Biochemist: Which surface of this Alicyclobacillus adenine DNA glycosylase does the binder cover?

The target: MHYSAESLADFAHTLVAWYRVNARKLPWRETTDPYRILVSETMLQQTRVETVIPYYHRFVEAYPNAVALADAAEDDVMKLWEGLGYYRRARNLHRAMQVVRDAYGGEIPDDAEAVRALPGVGPYTAGAVMSIAFNRPQPAVDGNVLRVMARFLSITHPVDLPATKRTITDAVDLAIHTEEPRLLTQALMELGALVCVPRRPRCEMCPVASACLGRQQGTAPELPLKTAKKARRKVTVVALWIERDGALLAERRADDGLLAGMWQLPMVELPDDPPYSRDQLYLAARTRLHKLAFGNTIEEDVSSVAEKPAAVDFVIAAEARHVFTHLEWRVVVVRPVGYHQVHIATQSDNAMWVPRGELSKLVWPKVYQTLLSQLLHGLLVL

The starting binder: DDELILIAEAIEELAEYYAKTGLGSDLIIKKFNKYSDKIKEKYPEEYEELADTYEDFLYEYKKRNR

This is the structural model for those sequences.
């Protein structure tokens, strides 16, 4: 790490001077009330400033202090929160104020450990309350601060690592002791929001650009780094579009596992070694269709010469991808061509003929929602 | 390991589907009850996102069934 206490002090002084002149006028910046600051910080966790402003005004008007919020019925609190989403935030804030009422006499304590222990209060939120409301030199480090500090100090270790977060927190701790803590905390956030933005940072407008190592080295746009993501496993699925008398053949997945209890087309998963040729997809489809028509005959006749289905041609009717964090599903829907009606066993526990008008009443995985919408021209869309 | 993460994502997708359609609440509740403790233990960051989604689902569920 290449910083000094003197350089962090200069950083802090310069940034606070910039903040005093350039800060947006925001309602929660017009107070040092720890209750109002906790409300605004809670709303801002997942929500843009412009959206929060009207919710903040209505919320603090209805619940002007911790006791007023603590005494409110949960349903009333949730009603004022409606539209913000992330209702767990609202529940935790409500519970936190009940603790403040019951254990701290209705006043949020000027005690870092007590604030940190409140429901829903993590290290960032505790630091924000302690520094902004109580003017204590406690770091408040969120994604904005991680980005600003990683760029300013040219920190190339991934910021999602605990050691890197500690290094950045220690640097902020040095800086916050050299300035008014409530101003520095807010200045760091403001710089990250307006100037040191994630993409194409506006270094020409940055008050600390001349001392920023990330700018000097040309690395600022590439910082912060995060640990590399694992390559996704790829799964190819061939699904059969079989329609009879205005009804589509569908299966319900078993009651355990990833997509249990949801509906799908009759399908086969291919081995984990893509890509697959069109002929390989059609062979898998033909094998699956044979099982629908004749049961498990193919499995028992692997080594014997058995009569195979008449040469059933297929066309690819649609395909879609479903990307999970660690898995990519490619679902290719094929339709038999020239296929004679084959007796398929009466509806089983997990399979049935679903009239087109009733498809929207079933629970489909997202990939099948997409595919059915494509193939039925939006009939599944609600 | 991978399956627990995928199940968390499936619950999130079911919750989105429920918000649009009103369908699938029983599946969401069943899957969350079955897997949430395991997800919390092994993948606490992913659990926090899942818990947020589940609370949003519960709010919508209560709203639709009033």
């Amino acid at each position: 790490m290449h910083y000094s206490a003197e350089s962090l002090a200069d950083f802090a002084h310069t940034l606070v001077a910039w903040y005093r002149v350039n800060a947006r006028k925001l309602p929660w910046r017009e107070t040092t009330d720890p209750y109002r600051i906790l409300v605004s910080e809670t709303m801002l966790q997942q929500t843009r400033v412009e959206t929060v402003i009207p919710y903040y005004h209505r919320f603090v008007e209805a619940y002007p202090n911790a006791v007023a919020l603590a005494d409110a019925a949960e349903d009333d609190v949730m009603k004022l929160w409606e539209g913000l989403g992330y209702y767990r935030r609202a529940r935790n804030l409500h519970r936190a104020m009940q603790v403040v009422r019951d254990a701290y006499g209705g006043e949020i304590p000027d005690d870092a450990e007590a604030v940190r222990a409140l429901p829903g209060v993590g290290p960032y939120t505790a630091g924000a309350v302690m520094s902004i409301a109580f003017n204590r030199p406690q770091p408040a480090v969120d994604g904005n601060v991680l980005r600003v500090m990683a760029r300013f100090l040219s920190i190339t270790h991934p910021v999602d690592l605990p050691a890197t977060k500690r290094t950045i927190t220690d640097a902020v701790d040095l800086a916050i002791h050299t300035e008014e803590p409530r101003l520095l905390t807010q200045a760091l956030m403001e710089l990250g929001a307006l100037v040191c933005v994630p993409r194409r940072p506006r270094c020409e407008m940055c008050p600390v650009a001349s001392a920023c190592l990330g700018r000097q080295q040309g690395t600022a746009p590439e910082l912060p780094l995060k640990t590399a993501k694992k390559a996704r496993r790829k799964v190819t699925v061939v699904a059969l579009w079989i329609e009879r008398d205005g009804a589509l053949l569908a299966e319900r997945r078993a009651d355990d596992g990833l997509l249990a209890g949801m509906w799908q087309l009759p399908m086969v998963e291919l081995p984990d070694d893509p890509p697959y040729s069109r002929d390989q997809l059609y062979l898998a489809a033909r094998t699956r269709l044979h099982k629908l028509a004749f049961g498990n005959t193919i499995e028992e006749d692997v080594s014997s010469v058995a009569e195979k289905p008449a040469a059933v041609d297929f066309v690819i009717a649609a395909e879609a991808r479903h990307v999970f964090t660690h898995l990519e599903w490619r679902v290719v829907v094929v339709r038999p061509v020239g296929y004679h009606q084959v007796h398929i066993a009466t509806q089983s526990d997990n399979a049935m003929w679903v009239p087109r008008g009733e498809l929207s009443k079933l629970v489909w995985p997202k990939v099948y929602q997409t595919l059915l919408s494509q193939l039925l021209h939006g009939l599944l869309v609600l | 390991d991978d399956e627990l993460i995928l199940i968390a994502e499936a619950i999130e997708e079911l919750a989105e589907y429920y918000a649009k359609t009103g369908l699938g609440s029983d599946l969401i509740i069943k899957k969350f009850n079955k897997y949430s403790d395991k997800i919390k233990e092994k993948y606490p960051e992913e659990y926090e996102e899942l818990a947020d989604t589940y609370e949003d689902f519960l709010y919508e569920y209560k709203k639709r069934n009033r």

Structural biologist: The binder's first two helices lie against target loops around Gly257, Phe324 and Val363, and its third meets the stretch from Met78 to Arg91. Residues numbered up to 66 are the binder's; higher ones are the target's. All structures and binding effects here are computed, not measured.

Biochemist: Is Glu3→Leu + Leu27→Met + Tyr59→Phe expected to increase affinity?

Structural biologist: No, about the same affinity is expected, so the start remains the incumbent. Leu3 reaches the target's Asp256, while Met27 and Phe59 keep their predecessors' partners, Phe59 doing so without a hydroxyl. Leu6 slips off Phe324 and Leu327, perhaps offsetting gains elsewhere.

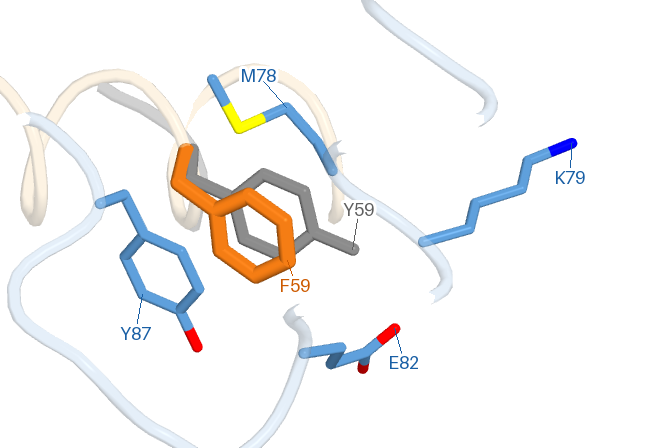
Tyr59→Phe beside target Met78, Glu82 and Tyr87, with the old side chain gray, the new orange and target residues blue. In every panel, a dashed line is a polar contact in that particular model; only those that persist from model to model count as bonds in the text.

Biochemist: Would Tyr17→Leu + Lys31→Tyr + Tyr59→His strengthen the predicted grip?

Structural biologist: Yes, it does, and this becomes the incumbent. Position 17 keeps Val363 but loses Leu362 and Gln369. In helix 2, Tyr31 trades lysine's backbone hydrogen bonds to Gly257 and Ala260 for bonds to Asp255 and Gly261. His59 leaves Met78 but hydrogen-bonds to Glu82. The new bonds may help, though no change is isolated.

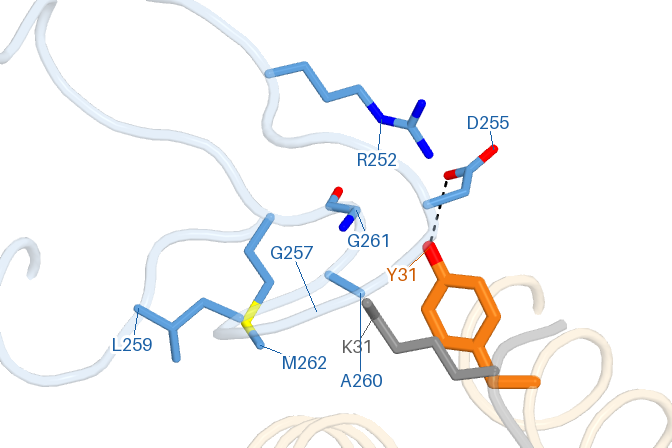
Lys31→Tyr beside target Asp255, Ala260 and Gly261.

Biochemist: Does Glu48→Lys + Ala51→Val + His59→Gln make a weaker binder in the model?

Structural biologist: Yes, far weaker, with no reliable placement on the target. Glu48 and Ala51, in helix 3, both meet Arg88 in the incumbent. Lysine could repel that arginine and valine crowd it, while glutamine removes the ring resting on Tyr87.

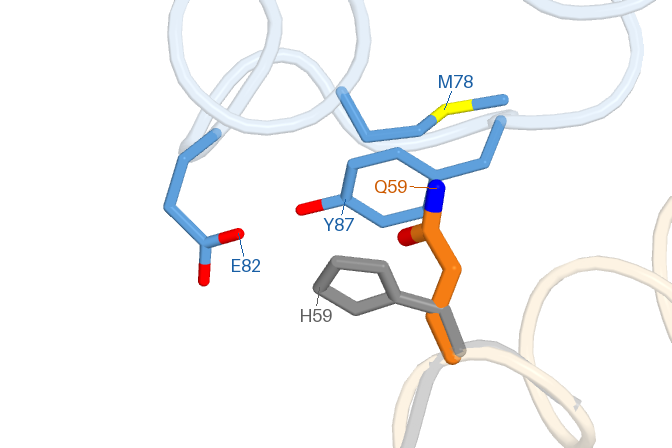
His59→Gln, laid onto the earlier design's pose, near target Met78, Glu82 and Tyr87.

Biochemist: Is Glu13→Gln worth synthesizing for tighter binding?

Structural biologist: Probably not; predicted binding looks unchanged. In helix 1, the amide keeps glutamate's hydrogen bond to the Lys366 backbone but loses the one to His322. The charge seems dispensable, though Glu13 stays.

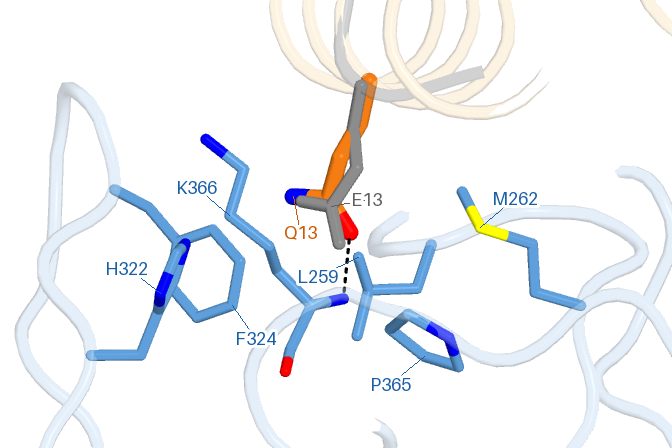
Glu13→Gln near target His322, Pro365 and Lys366.

Biochemist: Should we expect higher affinity from Glu16→Gln + Leu17→Phe + Asp52→Arg?

Structural biologist: No, a large decrease is expected, and the docking becomes uncertain. Gln16 cannot keep glutamate's salt bridge to Lys366, and Arg52 puts a positive charge where aspartate pairs with Arg88. Bulk at 17, beside Val363, is a less likely culprit, since the starting tyrosine fits there.

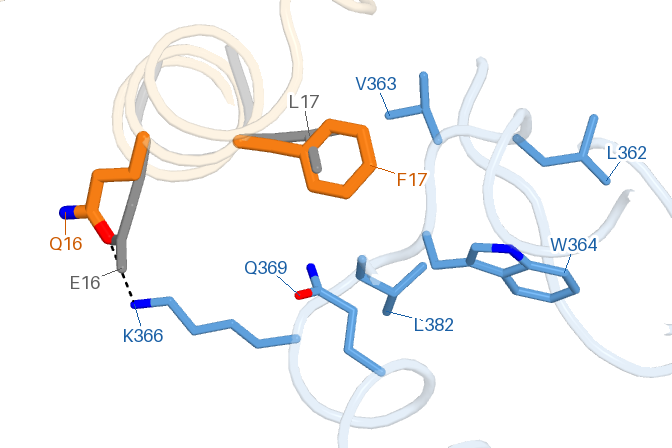
Leu17→Phe and Glu16→Gln near target Val363, Lys366 and Gln369.

Biochemist: Would Thr21→Val + Leu23→Gln + Glu48→Leu tighten the modelled hold?

Structural biologist: No, it loosens it greatly, leaving no trustworthy complex. In the incumbent, Thr21 touches Leu382, the loop residue Leu23 rests on Lys361, and Glu48 pairs with Arg88. Losing that charge pair is a plausible cause, but the changes cannot be separated.

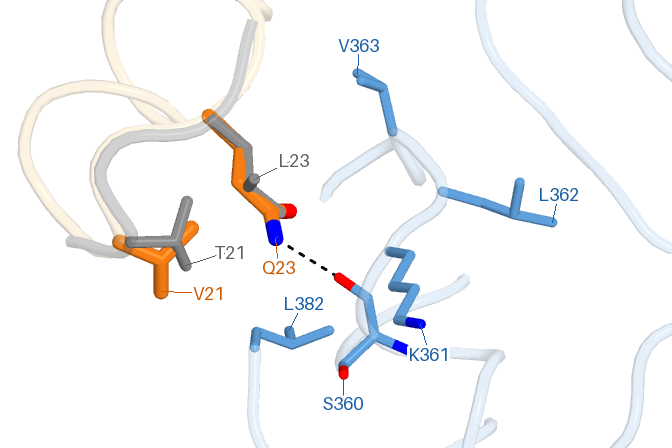
Leu23→Gln and Thr21→Val near target Ser360, Lys361 and Leu382.

Biochemist: Might Ala51→Asp + Glu55→Ile + Lys63→Arg be predicted to bind more weakly?

Structural biologist: Yes, it is a weaker binder in the prediction. Asp51 gains a salt bridge to Arg88, but Ile55, lying against Tyr87 and Arg88, forfeits glutamate's bridge to Arg91. Arg63 only grazes Glu82, lysine's former partner. Spreading charge pairs along helix 3 may matter more than concentrating them on Arg88.

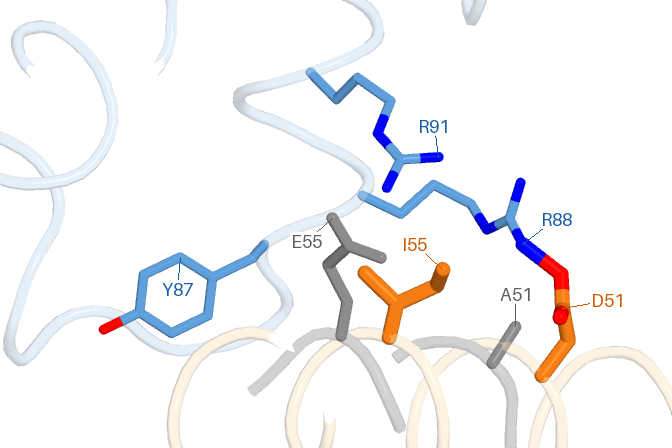
Glu55→Ile and Ala51→Asp beside target Tyr87, Arg88 and Arg91.

Biochemist: For tighter binding, is Ile7→Thr + Leu23→His + Tyr47→Glu worth making?

Structural biologist: No, it is predicted to bind worse. Thr7 adds a hydrogen bond to the Gly257 backbone, but His23 hardly reaches Lys361, and position 47 has no lasting target contact either way. The Glu13–His322, Leu17–Val363 and Glu48–Arg88 contacts also vanish, suggesting a wider disturbance.

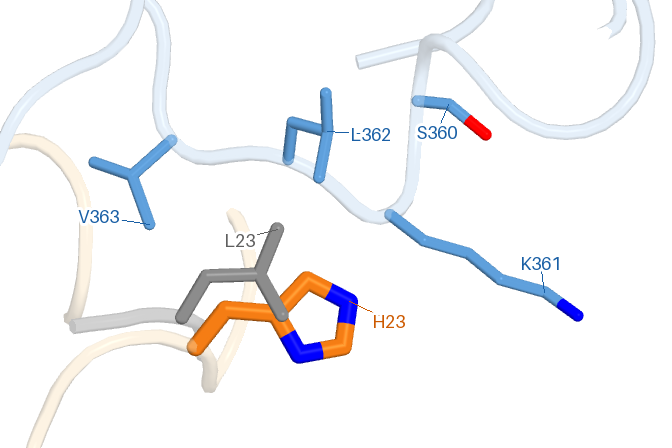
Leu23→His near target Ser360, Lys361 and Val363.

Biochemist: Is an affinity increase expected from Ala10→Pro + Asp52→Pro + Arg66→Gln?

Structural biologist: No, a steep drop is expected, with no dependable binding arrangement. Ala10 sits against Leu259, and Asp52 against Tyr86 and Arg88. Both lie within helices, which proline tends to break because it lacks a backbone NH. Terminal Arg66 has no steady contact to lose.

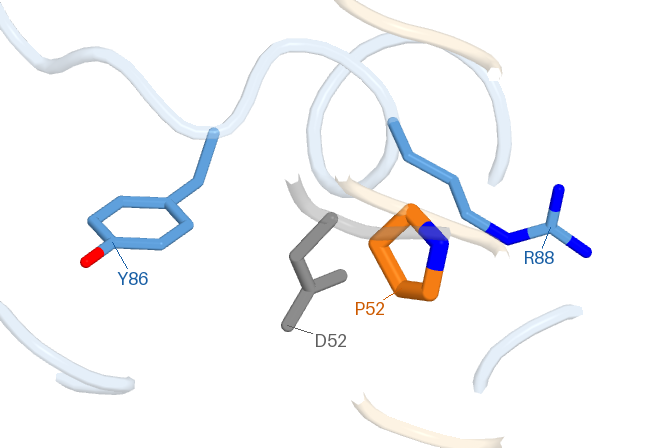
Asp52→Pro beside target Tyr86 and Arg88.

Biochemist: Would Tyr31→Asn give a firmer predicted grip?

Structural biologist: Yes, it strengthens predicted binding and becomes the incumbent. Asparagine gives up tyrosine's bonds to Asp255 and Gly261 and just brushes Ala260, while the binder's Lys34 gains a hydrogen bond to the Asp255 backbone. A smaller residue may let that loop settle, but the contacts don't fully explain the gain.

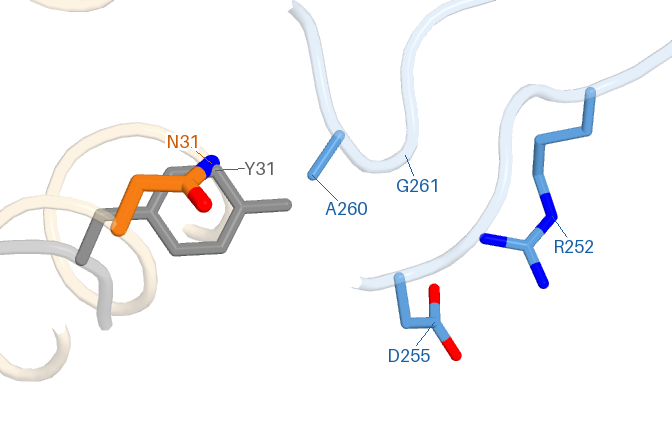
Tyr31→Asn near target Asp255, Ala260 and Gly261.

Biochemist: Does Leu6→Glu + Leu23→Gln + His59→Tyr weaken modelled binding?

Structural biologist: Not weaker; stronger, in fact, so this is the new incumbent. Glu6 keeps Phe324, leaves Leu327 and hydrogen-bonds to His326 through both backbone and side chain, although Ile5 loses that histidine. Gln23 exchanges packing on Lys361 for a bond to the Ser360 backbone, so it probably doesn't explain its earlier trial's failure alone. Tyr59 regains packing against Met78 and Glu82. The credit cannot be divided.

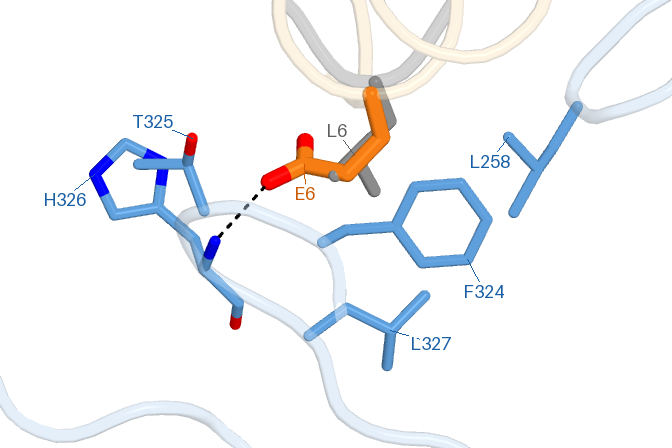
Leu6→Glu beside target Phe324, His326 and Leu327.

Biochemist: Is Leu27→Pro + Asp52→Phe + Tyr59→Phe worth synthesizing for a tighter hold?

Structural biologist: No, it is expected to bind far worse, and its position is unresolved. Proline may distort helix 2 where leucine nestles against Gly261, Met262 and Val363, and Phe52 cannot form a salt bridge with Arg88. Phe59, tolerated earlier, is less suspect.

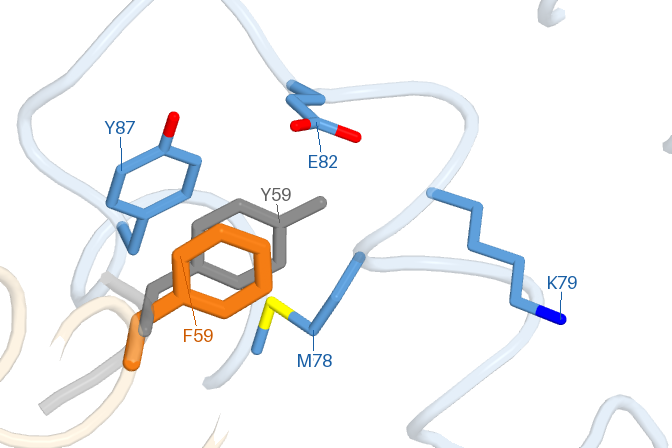
Tyr59→Phe near target Met78, Glu82 and Tyr87.

Biochemist: Is Asp52→Glu expected to raise affinity?

Structural biologist: No, essentially no shift is expected, so Asp52 stays. The longer acid keeps Tyr86 and the Arg88 salt bridge, and packs against that arginine as Ala51 loses it. Charge seems to matter more than length.

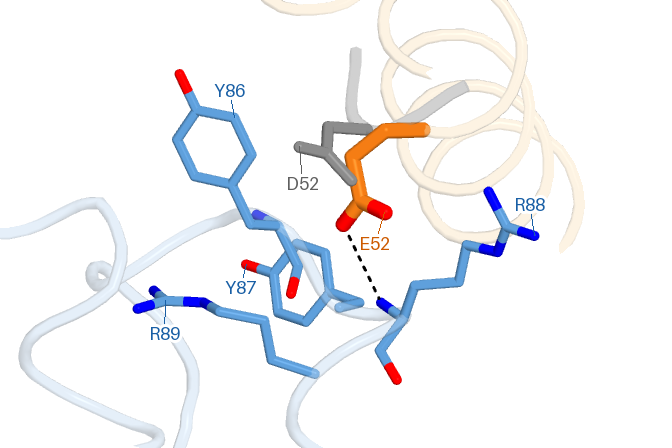
Asp52→Glu beside target Tyr86 and Arg88.

Biochemist: Which design is best overall?

Structural biologist: The incumbent, carrying Leu6→Glu + Tyr17→Leu + Leu23→Gln + Lys31→Asn, with Tyr59 restored. It is predicted to bind far better than the start, through a confidently modelled interface.

Its sequence: DDELIEIAEAIEELAELYAKTGQGSDLIIKNFNKYSDKIKEKYPEEYEELADTYEDFLYEYKKRNR

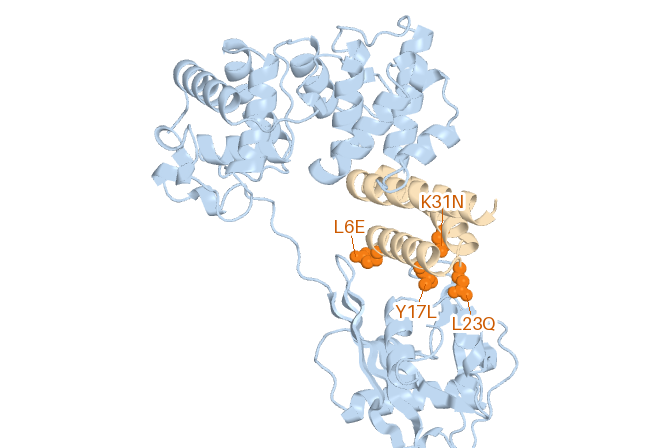
The final complex, target pale blue and binder pale orange, with side chains that differ from the start as orange spheres.

Biochemist: What does this target want from a binder?

Structural biologist: On helix 3, the predictions favor acids at 48 and 52 facing Arg88 and at 55 facing Arg91, an aromatic ring at 59 against Tyr87, and lysine at 63 for Glu82.

Elsewhere they favor hydrogen bonders: Glu6 and Glu9 for the loop from Phe324 to His326, glutamate or glutamine at 13, and Gln23 for Ser360. Asparagine is preferred to tyrosine at 31, where it bonds to the Ala260 backbone in the final model. Lys30 and Lys34 complement Asp255 and Asp256, while nonpolar residues at 10, 14 and 27 cover Leu259, Met262 and Val363.

They argue against helical prolines and against removing or reversing the acids facing the arginines, although those warnings all come from combined changes.